Shaping a minibinder against HmrR

HmrR is a helix-turn-helix transcriptional regulator from Vibrio. The site considered here is a mostly helical surface that mixes hydrophobic and charged side chains.

Target sequence: MRIGELCRQAGVSKELVRHYESLGLISSSSVQAGSRVYREFNKQALNRLYLIQKAKNMGLTLKQIKPLLDAFLNYDMSDTEAISILLKQSERMDEIIQQAQDVKNLIQDQIDKIEGKVDRHCENHKYLFPRSEQAE

Starting binder, 70 residues: PSVFDFVLDAARREYEEMLREAGNDDFYDIYADFLERFARIRDDEDDDDAEERAYRLLLRFLARLGRAAQ

The target's helices supply E15, L16, H19, Y20, L23, K56, L62 and K63 to the site, and its loops add S13 and T61. The binder meets them mainly through its second helix. All structures and binding outcomes here are computer predictions, not measurements.

Each round makes a few swaps in the template, meaning the best design so far. Swapped residues always belong to the binder, and target residues are marked as such.

Round 1. M18 in helix 1 has no lasting contact with the target. Y28 in helix 2 rests against target L23 and L62 and forms a backbone hydrogen bond to target H19. What do M18A and Y28N do?

Prediction: The variant scores above the starting design and becomes the template. N28 keeps the hydrogen bond and the contact with target L23 but no longer reaches target L62. A backbone bond needs no aromatic ring, which may be why a smaller residue serves. The contacts do not explain the gain, and either swap could be responsible.

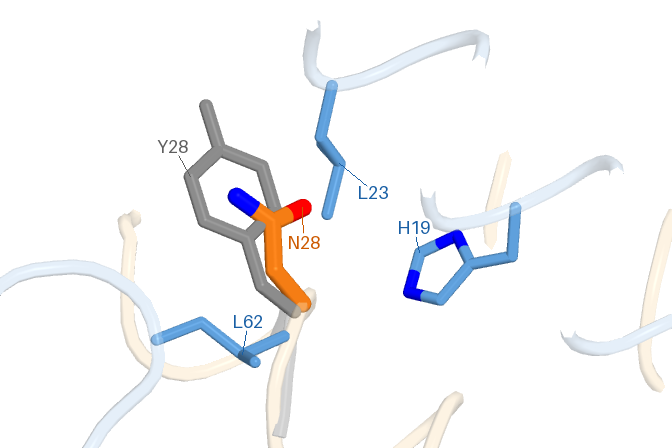
Y28N beside target H19, L23 and L62, with the old side chain gray, the new one orange and target residues blue. These views use one predicted model apiece and draw its polar contacts as dashes; the discussion ignores those that don't recur across predictions.

Round 2. In helix 2, A39 grazes target S13 and R42 forms a salt bridge with target E15. How does a design with A39F and R42L fare?

Prediction: It scores far below the template. F39 lies against target S13 and E15, while L42 makes no lasting contact. Removing a charge partner and setting a bulky nonpolar ring beside the glutamate is probably a poor trade.

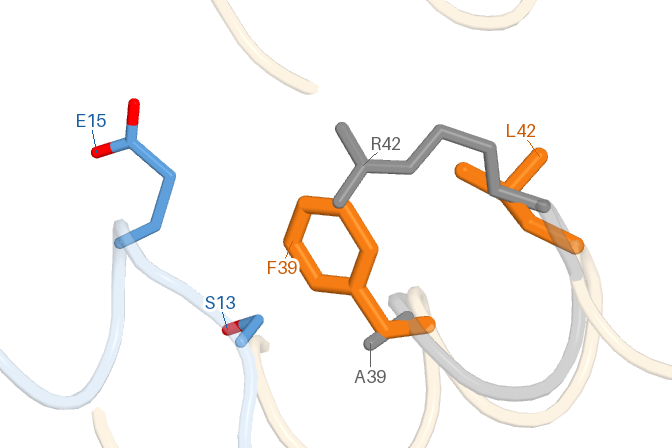
A39F and R42L with target S13 and E15.

Round 3. Y15 in helix 1 leans on target H19. D29 in helix 2 touches target T61 and L62 and hydrogen-bonds to the latter's backbone. What follows from Y15F and D29N?

Prediction: A much weaker binder is expected. F15 still meets target H19, and binder N28 now packs there too. N29 keeps the hydrogen bond and target T61 but loses its packing against target L62. A neutral amide may accept that bond less well than a carboxylate, though the missing tyrosine hydroxyl could also matter.

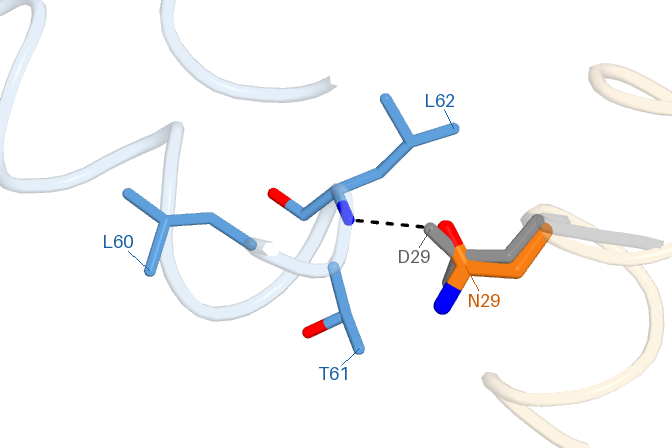
D29N with target L60, T61 and L62.

Round 4. Y15 contacts target H19, and L35 in helix 2 nestles among target E15, L16 and H19. What happens with Y15L and L35F?

Prediction: This pair scores far below the template. The binder cannot be placed reliably, so its new contacts are unknown. Phenylalanine may be too bulky at 35, and leucine at 15 may cover the histidine less well than a ring.

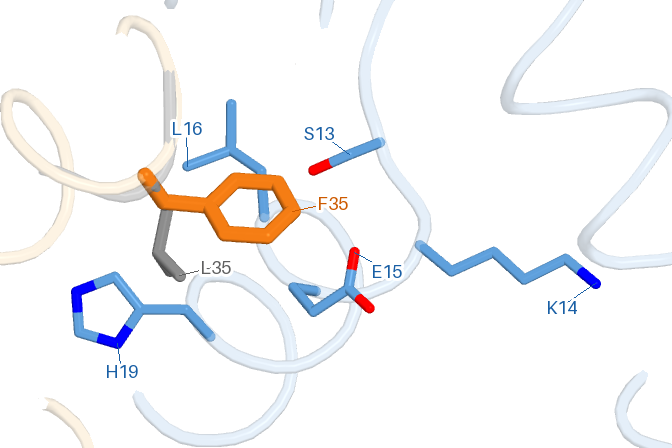
L35F laid onto the template's pose, with target S13, K14, E15, L16 and H19.

Round 5. D5 in helix 1, D47 in a loop and E52 in helix 3 have no regular target partners. What is the effect of D5E, D47R and E52R?

Prediction: The variant is expected to be a far weaker binder, and its position on the target is uncertain. No direct contact accounts for this. The two charge reversals might disturb the binder's own fold.

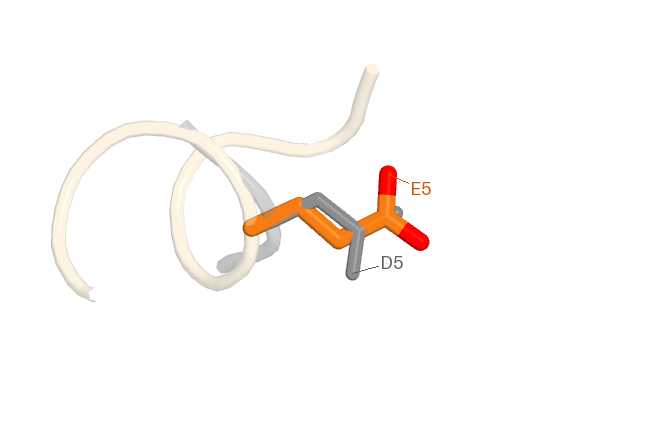
D5E, with no target residue near enough to draw.

Round 6. A32 in helix 2 lightly brushes target L16, H19, Y20, K56 and L62. L35 sits against target E15, L16 and H19, and A39 just reaches target S13. How do A32D, L35T and A39H compare?

Prediction: Together they score well below the template, by a large margin, and give no dependable complex. Aspartate at 32 may bury a charge beside leucines, while threonine at 35 offers less hydrophobic surface and suits a helix less well. Histidine at 39 may add crowding.

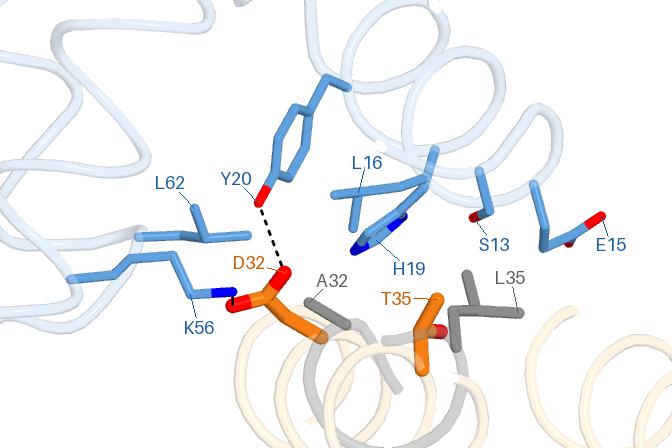
A32D and L35T with target S13, E15, L16, H19, Y20, K56 and L62.

Round 7. L8 in helix 1 touches target E15, and A32 skims the patch around target L16 and Y20. What comes of L8Y and A32M?

Prediction: Binding is expected to be much weaker, with no settled binding mode. The light contacts of A32 may signal a tight space that methionine overfills, although the larger residue at 8 could share the blame.

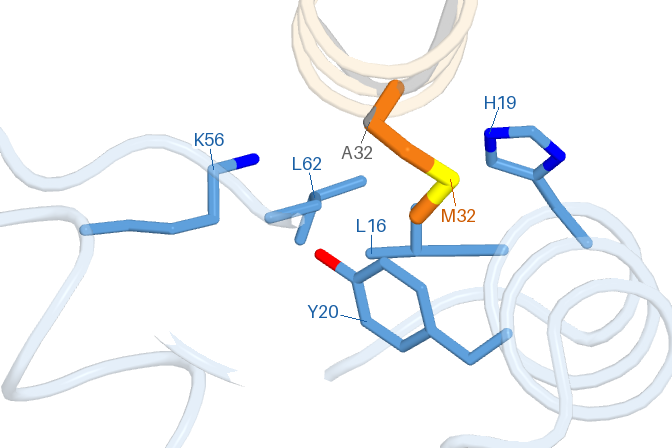
A32M laid onto the template's pose, with target L16, H19, Y20, K56 and L62.

Round 8. A39 grazes target S13, while the binder's Y55 and L62, both in helix 3, do not engage the target. What do A39G, Y55R and L62R bring?

Prediction: The design scores above the template and replaces it, carrying these swaps forward with M18A and Y28N. None of the three new residues holds a target contact, so the interface offers no clear explanation. Glycine may leave more room near target S13, or the arginines may suit the binder's surface better.

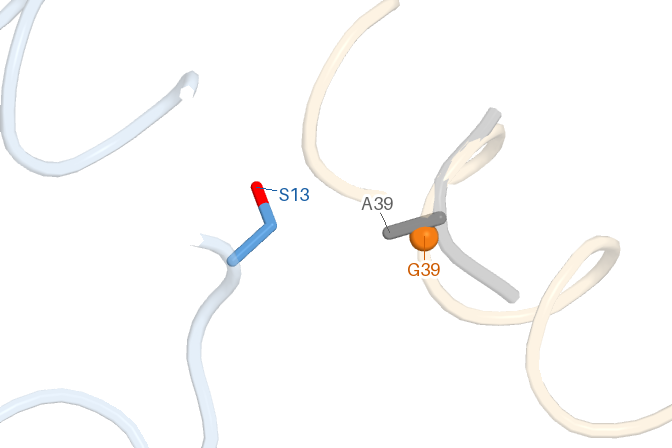
A39G beside target S13.

Round 9. R37 and D44 lie in helix 2 without persistent target contacts. Where do R37E and D44M leave the design?

Prediction: It scores about level with the template, which is kept. Neither new side chain engages the target, which probably explains why the changes in charge are tolerated.

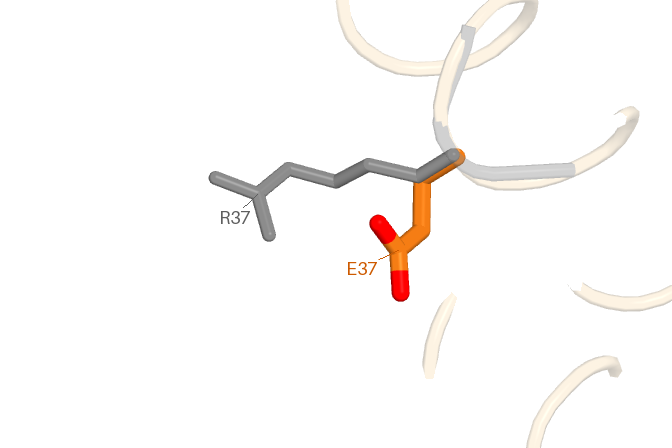
R37E, with no target residue close enough to show.

Round 10. Neither A11 in helix 1 nor D49 in a loop has a stable target partner. What results from A11G and D49E?

Prediction: A far weaker binder is expected, and no trustworthy placement emerges. The contacts give no reason. Glycine's flexibility may loosen helix 1, but its effect cannot be separated from that of D49E.

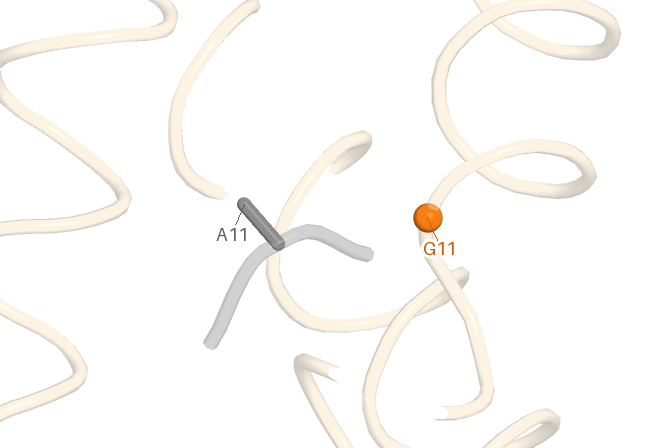
A11G laid onto the template's pose, with no target residue near enough to draw.

Round 11. F38 in helix 2 and R56 in helix 3 make no sustained contact with the target. How do F38H and R56A fare?

Prediction: They score far below the template, leaving the complex uncertain. Lost target contacts cannot explain it. F38 may support the binder's own packing in a way that the more polar histidine cannot.

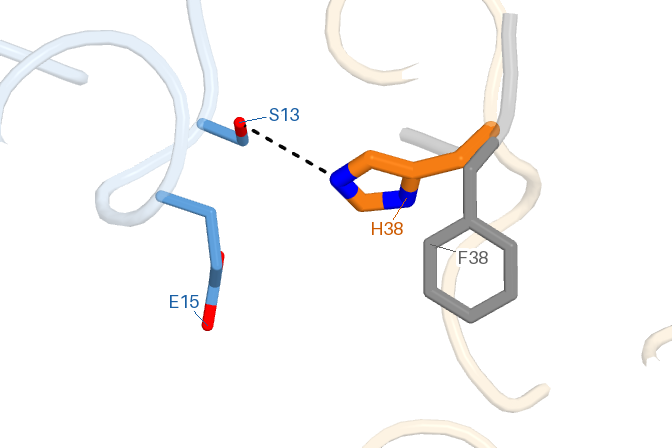
F38H with target S13 and E15.

Round 12. In the template, D33 of helix 2 forms a salt bridge with target K56, and L35 contacts target E15, L16 and H19. What about D33E and L35E?

Prediction: The variant is expected to bind much more weakly and has no reliable pose. Glutamate at 35 would replace hydrophobic packing with a negative charge beside target E15. D33E preserves its charge, but the added length might also carry a cost.

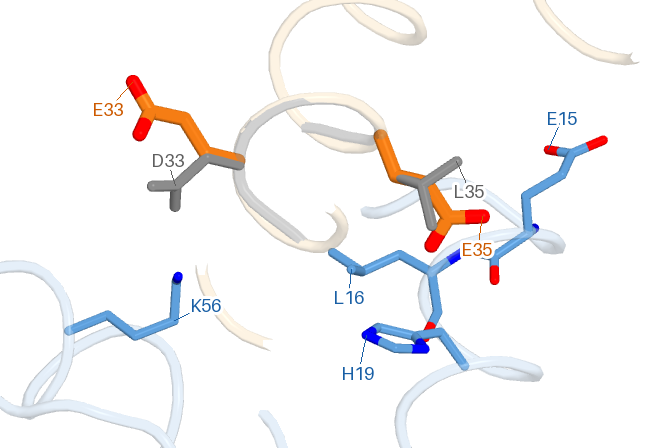
L35E and D33E laid onto the template's pose, with target E15, L16, H19 and K56.

Round 13. F6, D44 and E52, one in each helix, lack regular target partners. What happens with F6R, D44M and E52R?

Prediction: Expected binding is essentially unchanged, and the template stays. The new residues also remain out of the interface. E52R is tolerated here, so it seems less likely to have caused the drop in round 5 alone.

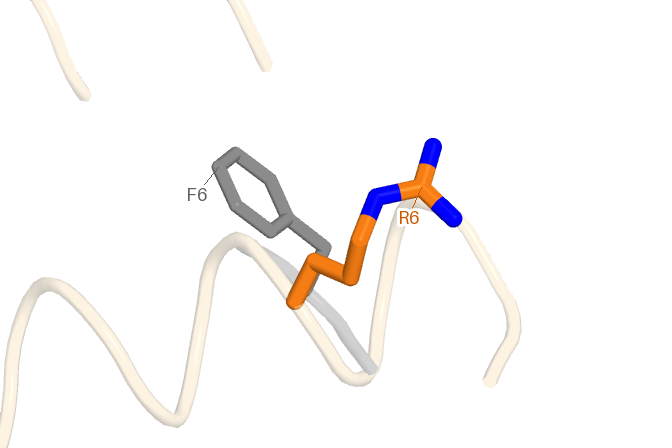
F6R, with no target residue within drawing range.

Round 14. A32 brushes the patch around target Y20, and L35, one turn along, meets target E15, L16 and H19. What do A32M and L35A do together?

Prediction: The design scores far below the template and cannot be docked with confidence. Shrinking 35 apparently does not compensate for enlarging 32, and it probably sacrifices useful packing as well.

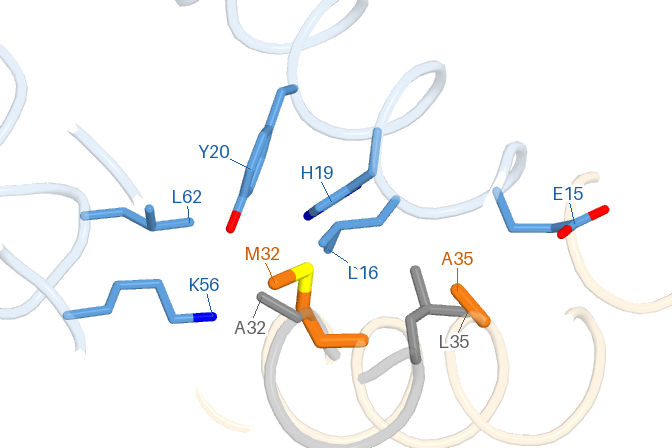
A32M and L35A with target E15, L16, H19, Y20, K56 and L62.

Round 15. D5 in helix 1, along with R56 and G66 in helix 3, holds no lasting target contact. How do D5E, R56A and G66A compare?

Prediction: They score about the same as the template and are not kept. None gains a target contact. Tolerance of D5E and R56A points toward D47R in round 5 and F38H in round 11, though neither suspect is tested alone and round 5 uses an earlier template.

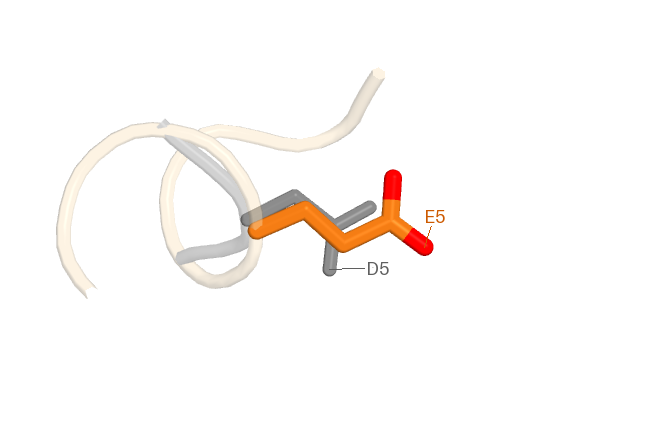
D5E, with no target residue close enough to appear.

Round 16. L8 touches target E15, N28 meets target L23 and forms a backbone bond to target H19, and A32 skims target L16, H19, Y20, K56 and L62. What follows from L8R, N28M and A32W?

Prediction: A much weaker binder is expected, with no dependable pose. Tryptophan at 32 probably wedges the helix away from the target, consistent with the other enlargements there, but the swaps at 8 and 28 may contribute.

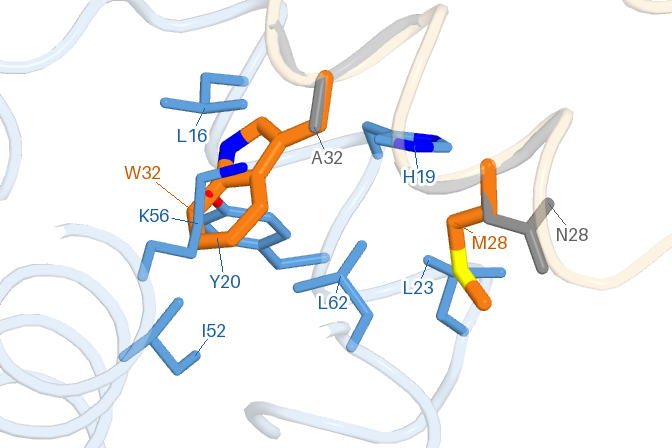
A32W and N28M laid onto the template's pose, with target L16, H19, Y20, L23, I52, K56 and L62.

The best design overall is the template from round 8, which carries M18A, Y28N, A39G, Y55R and L62R. It scores far above the starting design, and its interface is predicted with confidence.

Final sequence: PSVFDFVLDAARREYEEALREAGNDDFNDIYADFLERFGRIRDDEDDDDAEERARRLLLRFRARLGRAAQ

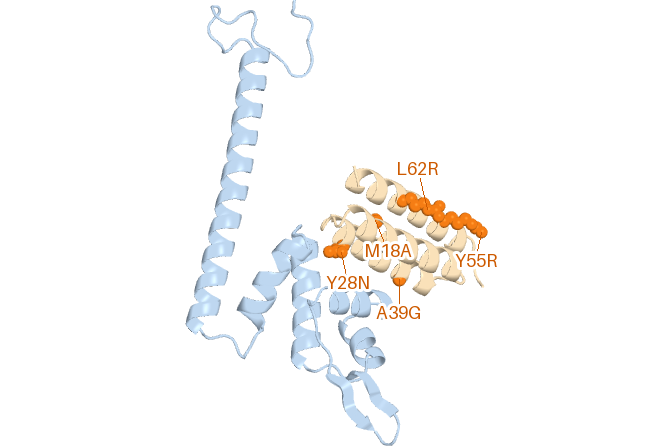
The whole final complex, with the target pale blue, the binder pale orange and side chains that differ from the start as orange spheres.

The predictions favor a binder whose second helix lies close against target L16 and H19. Binder L35 covers both, along with target E15. Binder Y15 and Y31 meet target H19, binder E36 meets target L16, and binder L8 meets target E15. At binder position 28, asparagine is enough to touch target L23 and retain the backbone bond to target H19.

Acidic residues complete the interface: binder D25 pairs with target K63, binder D33 pairs with target K56, and binder D29 bonds to the backbone of target L62. The starting salt bridges from binder E36 to target K56 and from binder R42 to target E15 are absent from the final model, so they appear dispensable.

Because the swaps come in groups, the preference at any one position is an inference. On the binder, the predictions favor alanine at 32, leucine at 8 and 35, tyrosine at 15, aspartate at 29 and a very small residue at 39. They disfavor bulk or charge at 32, aromatic, polar or shortened side chains at 35, and rings at 39. They also suggest care with A11, F38 and D47, which may hold the binder in shape without gripping the target.